Engineer: What is the target?

Analyst: A hemerythrin-like domain-containing protein from Sinorhizobium, possibly just one domain of it. The site is a broad, mostly helical surface with aromatic, aliphatic and charged side chains.

Engineer: The target sequence is MTRQQRAVVWAKPAKEVARRLHPHFVREEEFALPPLSLLGALATGKLAPGMTDVLALTDRLEAELSGMLGEHKEIVAALGDLVAAVKAENMPKYTVFAQKLVLHARTEEEVLYPAAILVGHYVKRVLGR

The starting design, a 92-residue minibinder, is FDEEAKDFFELLLETGDEESERYIKRLFKIFGAFEILSGFFPLLKNPKTVEKLKELFKEFKKKLSDEDGDEEDKDKAFRKWILKFLKILKKR

Backbone model:
């Protein structure tokens, strides 16, 4: 297999993974992950500056949760296509990348998104909302 | 993620087009921000830690759905859950 033939085999699935990851990570950075930064302050019982501001983010995460989970499914499928394409080339390093990213997506669904949503619920209760 | 992300970005560079280069620059920025947050949650890469956190969340959700608990008890459960959650993540 020539070098250019190998690049063509992998380029489409790798580009598809990147294309799906980009807008998903933008949304995570915008509203899904920032509420987790309050966990340290909330554990001490202190009211954190910006607690009110986080509610817009956690409300948005809750409203868009099914869309975020759908994006995870599409990313996992694209990673499967990438792994299939590189398996014929015996390139285990891209398989490890895919495995770690699948684990990251599962951790978000099972732990991080629920934790961020619970932060929002707790802040609402503390503020009497 | 650093080493595996570099390998993936190297693969994208082999395509040689501007769209891939734009994705690489954006993904570096996003992975850089995520690495800062991962310093806060390094144990999330360990599947046993993830299992422990899932069970903690299930126990907490069961407590919140308990019809016999009043709202003050549920507030205490929230705080206790946060403390346990953070202890698991900060374990060295």
């Amino acid at each position: 297999m020539t070098r250019q033939q190998r690049a063509v085999v992998w380029a489409k699935p790798a580009k598809e993974v990147a294309r799906r990851l980009h807008p998903h990570f933008v949304r995570e950075e915008e509203f899904a992950l920032p509420p987790l930064s309050l966990l340290g302050a909330l554990a001490t019982g202190k009211l954190a500056p910006g607690m009110t501001d986080v509610l817009a983010l956690t409300d948005r995460l809750e409203a868009e949760l099914s869309g975020m989970l759908g994006e995870h499914k599409e990313i996992v499928a694209a990673l499967g296509d990438l792994v299939a394409a590189v398996k014929a080339e015996n390139m285990p390093k891209y398989t490890v990348f895919a495995q770690k990213l699948v684990l990251h997506a599962r951790t978000e669904e099972e732990v991080l998104y629920p934790a961020a949503i619970l932060v929002g619920h707790y802040v609402k209760r503390v503020l009497g909302r | 993620f650093d080493e595996e992300a570099k390998d993936f970005f190297e693969l994208l560079l082999e395509t040689g087009d501007e769209e891939s280069e734009r994705y690489i620059k954006r993904l570096f920025k996003i992975f850089g921000a995520f690495e800062i947050l991962s310093g806060f949650f390094p144990l999330l890469k360990n599947p046993k830690t993830v299992e422990k956190l899932k069970e903690l969340f299930k126990e907490f959700k069961k407590k919140l759905s308990d019809e016999d608990g009043d709202e003050e008890d549920k507030d205490k459960a929230f705080r206790k859950w946060i403390l346990k959650f953070l202890k698991i993540l900060k374990k060295r």

Analyst: All structures and outcomes here are computed, with no assay behind them. The starting design has no reliably predicted placement on the target.

Engineer: So the first round has no contacts to go on. Does the binder hold on more tightly with F8Y/L44F/L86M?

Analyst: Seemingly yes, and this becomes the working design. In the model, Y8 hydrogen-bonds to the backbone of target A14 and A18 and nestles against A14, V17, L82 and F97. F44 meets target T107 and L112, and M86 meets L39 and G40. Tyrosine's hydroxyl may help anchor the ring, but the gain belongs to the trio.

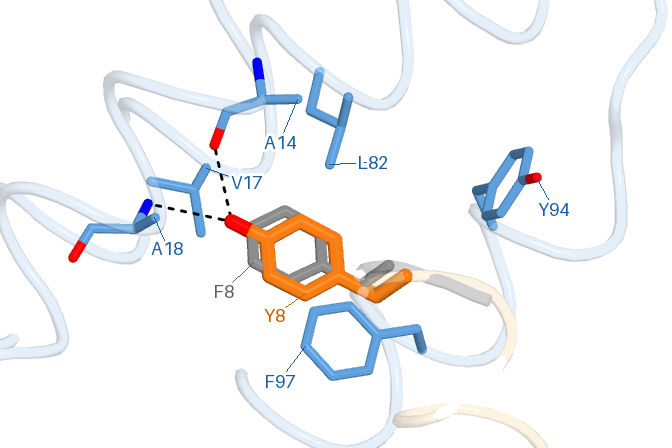
F8Y near target A14, A18 and F97, with the old side chain gray, the new one orange and target residues blue. Dashes in these pictures mark polar contacts in a single prediction; a bond that most other predictions lack is treated as absent in the text.

Engineer: Binder I30 rests on target H22 and F25. Will I30Y strengthen engagement?

Analyst: No, predicted binding is about the same, so I30 stays. Y30 hydrogen-bonds to target E28, E29, H104 and E108, but binder L27 loses target A18. The new bonds may merely replace bonds to water.

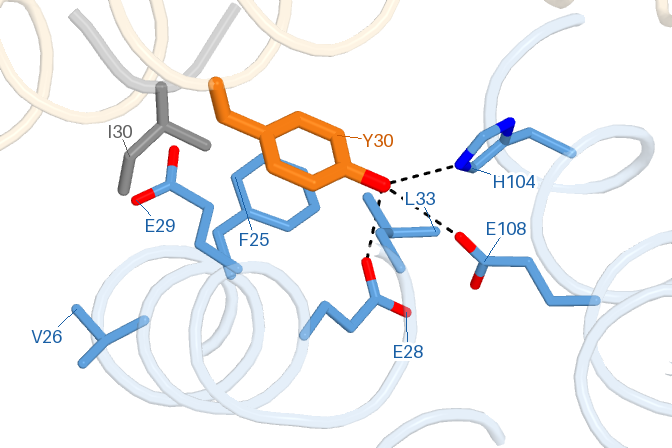
I30Y among target F25, E28, E29, H104 and E108.

Engineer: Binder R26 hydrogen-bonds to target H22, K74 sits near the like-charged R125, and M86 touches L39 and G40. With R26N/K74W/M86V, would binding get stronger?

Analyst: No, it is predicted to weaken, leaving no dependable pose. The shorter N26 and V86 may fall short of their partners, though neither is tested alone.

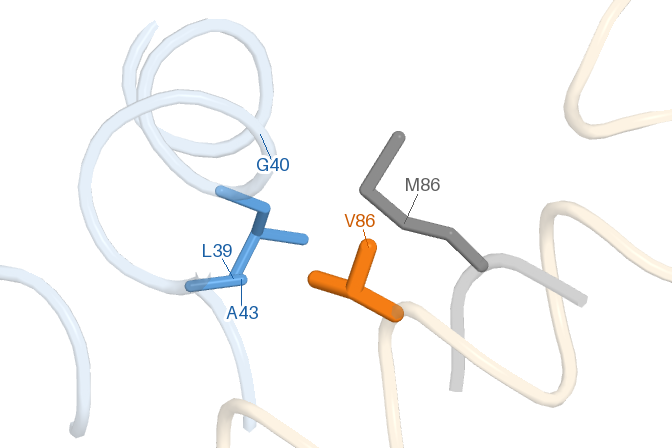
M86V beside target L39, G40 and A43.

Engineer: Binder E4 touches target V96 and F97 and forms a salt bridge with K100. Would E4D make a poorer binder?

Analyst: No, about as good in the prediction, and E4 stays. D4 loses V96 but keeps F97 and the salt bridge, so the charge probably matters more than the length.

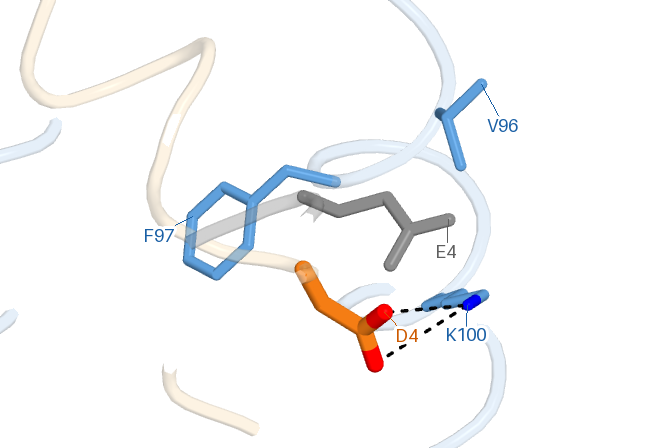
E4D with target V96, F97 and K100.

Engineer: Binder D75 hydrogen-bonds to target Y122 and pairs with R129. What's the likely effect of D75E?

Analyst: Likely a loss in binding, and the placement becomes uncertain. The charge is unchanged, so the extra methylene may misalign the carboxylate.

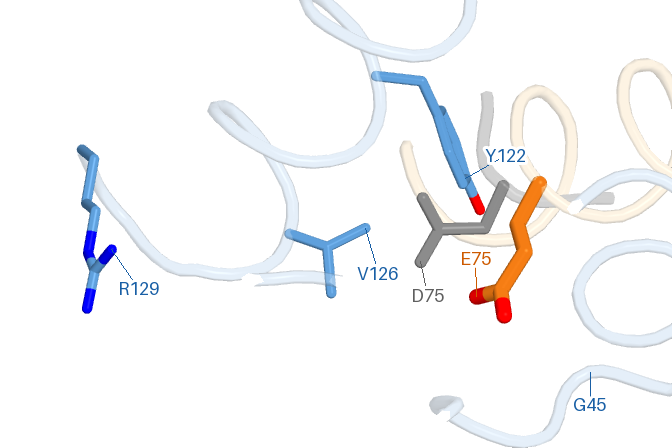
D75E near target Y122 and R129.

Engineer: Binder L11 lies against target W10 and Y94. Does the L11A variant hold on more tightly?

Analyst: Seemingly not; its predicted grip loosens and no clear pose emerges. Alanine probably leaves a gap beside those rings.

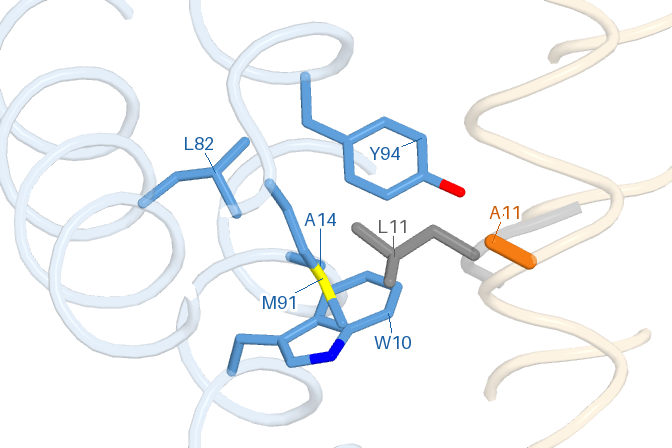
L11A beside target W10, L82 and Y94.

Engineer: Binder F41 touches target L33 and H104, D75 holds Y122 and R129, and I82 contacts L39, L42 and A43. Will F41H/D75Y/I82V strengthen engagement?

Analyst: No, predicted binding is far weaker, without a trustworthy pose. Removing an acid and trimming nonpolar surface could both contribute.

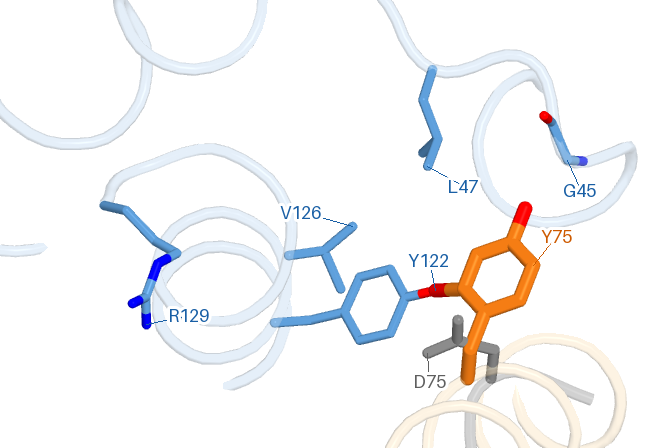
D75Y near target Y122, V126 and R129.

Engineer: Binder Y8 bonds to the target backbone, R79 leans on target A43, and M86 on L39 and G40. With Y8F/R79E/M86I, would binding get stronger?

Analyst: No, it is expected to weaken, and the pose is unresolved. F8 lacks the bonding hydroxyl, but the charge reversal or branched I86 could also be responsible.

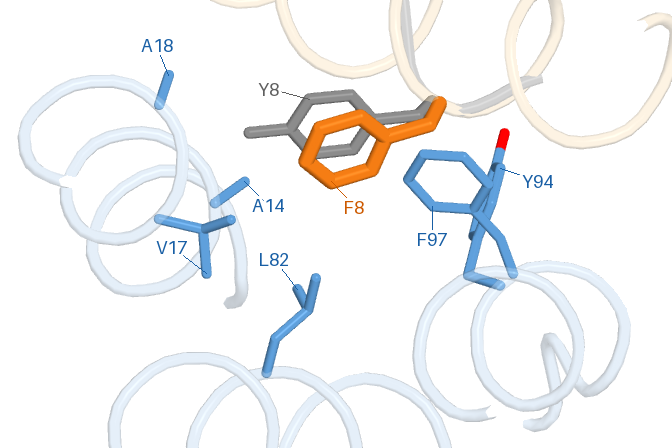
Y8F among target A14, V17, A18 and F97.

Engineer: Take those same binder residues Y8, in its pocket, F41, on target L33 and H104, and K74, near R125. Would Y8W/F41Y/K74W make a poorer binder?

Analyst: Yes, a poorer one by prediction, with no settled placement. Tryptophan may crowd the pocket, although the three effects cannot be separated.

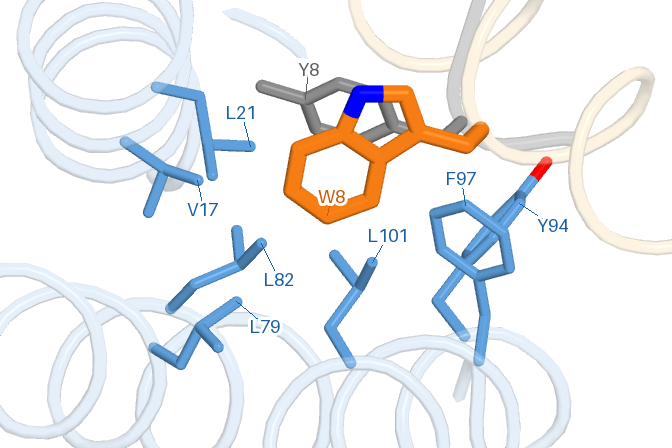
Y8W among target V17, L21, L82 and F97.

Engineer: Binder E14 touches target W10. What's the likely effect of E14M?

Analyst: Likely a gain in binding, and it joins the working design. M14 reaches both W10 and Y94, and binder T15 now meets W10 too, with some contacts shifting elsewhere. A flexible, uncharged chain plausibly suits these aromatic rings better than an acid.

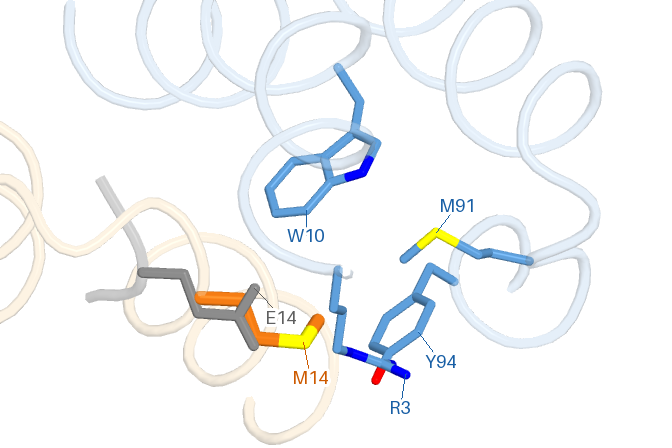
E14M beside target W10, M91 and Y94.

Engineer: Binder Y8 still bonds to the backbone of target A14 and A18. Does the Y8E variant hold on more tightly?

Analyst: Seemingly not; its predicted grip loosens greatly and the pose becomes unreliable. This substitution isolates position 8, where a charge in place of the ring probably suits the greasy pocket badly.

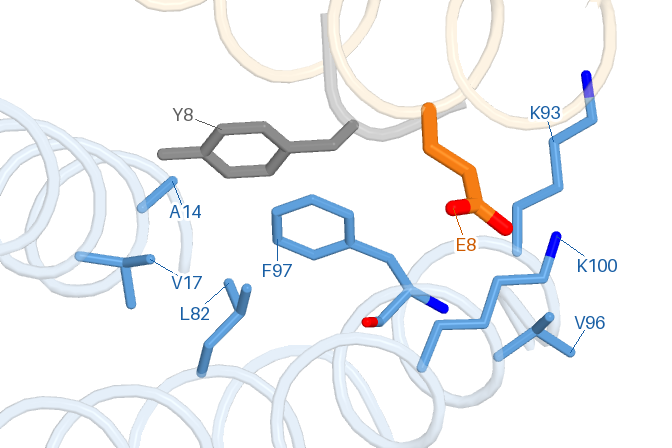
Y8E near target A14, V17, L82 and F97.

Engineer: Binder K54 pairs with target E110 and touches V111, but sits near positive R106. Will K54Q strengthen engagement?

Analyst: No, the modelled engagement weakens. Q54 hydrogen-bonds to E110 but gives up the salt bridge and V111, which apparently outweigh any relief from repulsion.

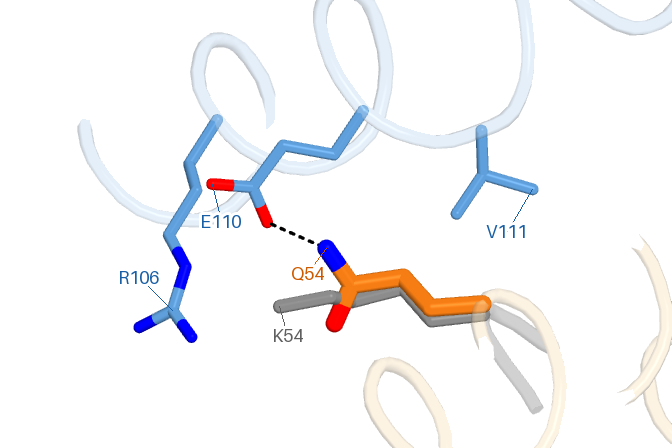
K54Q with target R106, E110 and V111.

Engineer: Binder Y8 fills its pocket, M14 touches target W10 and Y94, and F44 now lies on L103 and T107. With Y8F/M14K/F44L, would binding get stronger?

Analyst: No, it is predicted to weaken sharply. F8 stays in the pocket without the backbone bonds, K14 keeps W10 and hydrogen-bonds to Y94, and L44 only grazes T107. Lost anchoring and added charge may share the blame.

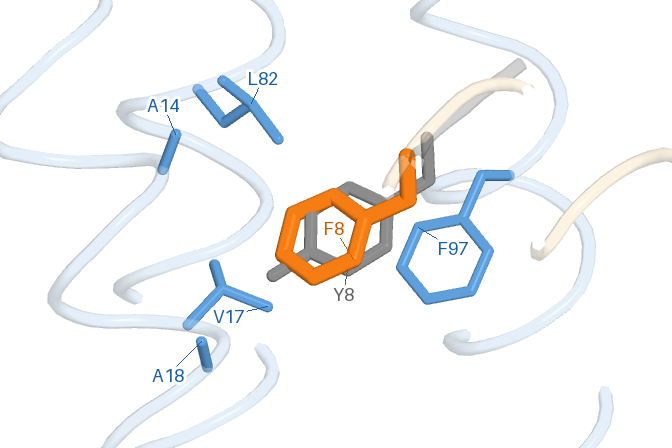
Y8F against target A14, V17, A18, L82 and F97.

Engineer: With binder M14 against target W10 and Y94, would M14F make a poorer binder?

Analyst: Yes, a far poorer one in the model, with no convincing pose. A rigid ring may not fit where methionine can bend.

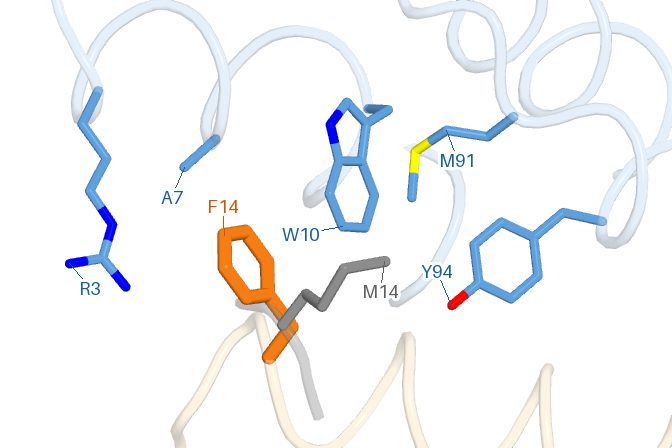
M14F near target W10, M91 and Y94.

Engineer: Binder F1, at the chain's tip, has no lasting target contact. What's the likely effect of F1M?

Analyst: Likely a large gain in binding, and it enters the working design. M1 has no lasting contact either. Elsewhere, binder E10 gains target Y94 and L27 gains L21 and H22, while other contacts fade. These shifts don't clearly explain the gain.

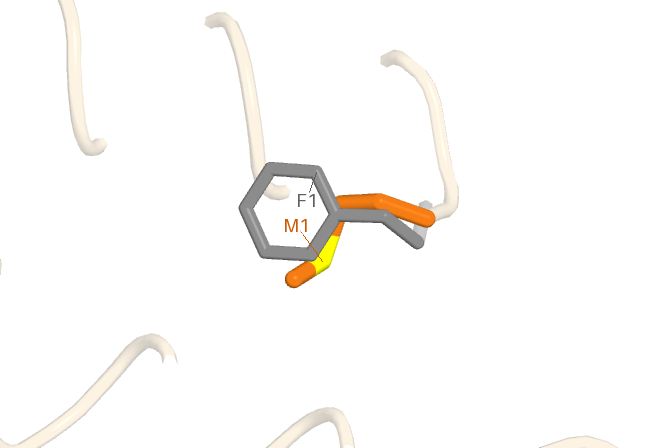
F1M, with no target residue near enough to draw.

Engineer: Binder M14 now touches only target W10. Does the M14I variant hold on more tightly?

Analyst: Seemingly not; its predicted grip loosens greatly and the placement is doubtful. Isoleucine is also nonpolar, so its branched shape is the likelier problem.

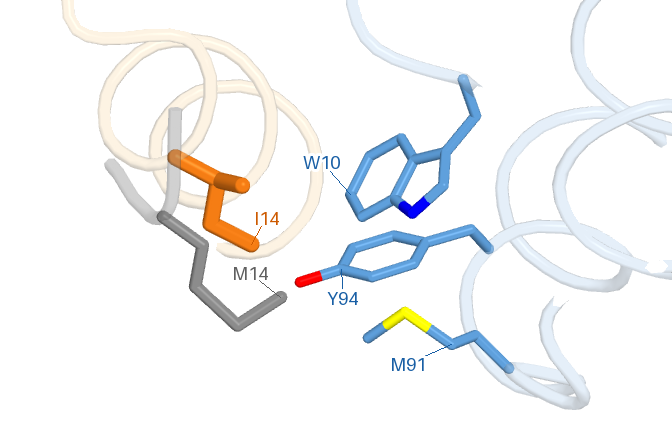
M14I beside target W10, M91 and Y94.

Engineer: Binder L27 sits against target A18, L21 and H22. Will L27F strengthen engagement?

Analyst: No, predicted binding is much weaker. F27 adds target F25, but binder F31 and F44 lose target F97, and L37 loses E29. The larger ring may push its neighbours out of place.

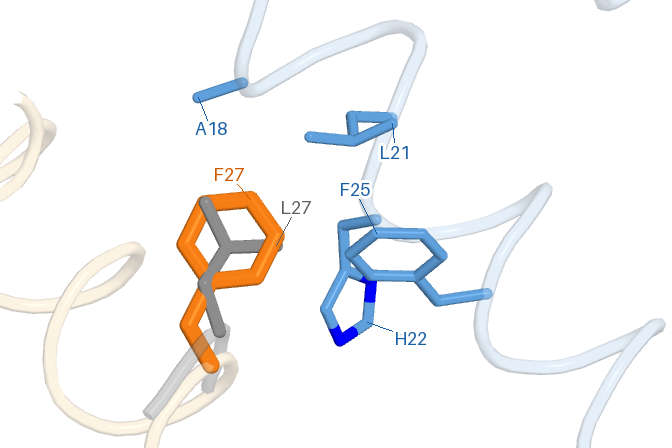
L27F among target A18, L21, H22 and F25.

Engineer: Which design comes out best?

Analyst: The one carrying F1M/F8Y/E14M/L44F/L86M, with a confidently modelled interface and far better predicted binding than the start. Its sequence is MDEEAKDYFELLLMTGDEESERYIKRLFKIFGAFEILSGFFPLFKNPKTVEKLKELFKEFKKKLSDEDGDEEDKDKAFRKWILKFMKILKKR

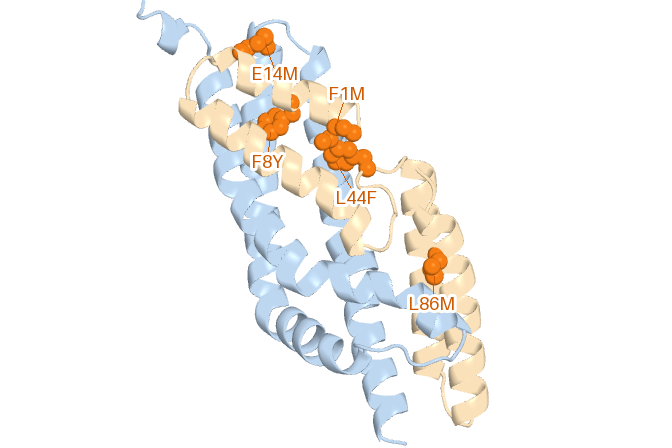
The final complex, with the target pale blue, the binder pale orange and side chains that differ from the start as orange spheres.

Engineer: What does this target want from a binder?

Analyst: The predictions favor tyrosine at binder position 8, in the pocket by target A14 and F97, with L11 and flexible M14 against target W10, and leucine at 27. They favor charges that meet a partner: either acid at 4 for target K100, lysine at 54 for E110, and aspartate at 75 for R129. Binder F44, by target F97 and H104 in the final model, and I82 and M86, on target L39, add nonpolar contact, though none is tested alone. M1 is favored for unclear reasons.

They disfavor an acid at 8, alanine at 11, phenylalanine or isoleucine at 14, phenylalanine at 27, glutamine at 54 and glutamate at 75. Extra contacts alone, as at 30, bring no predicted gain.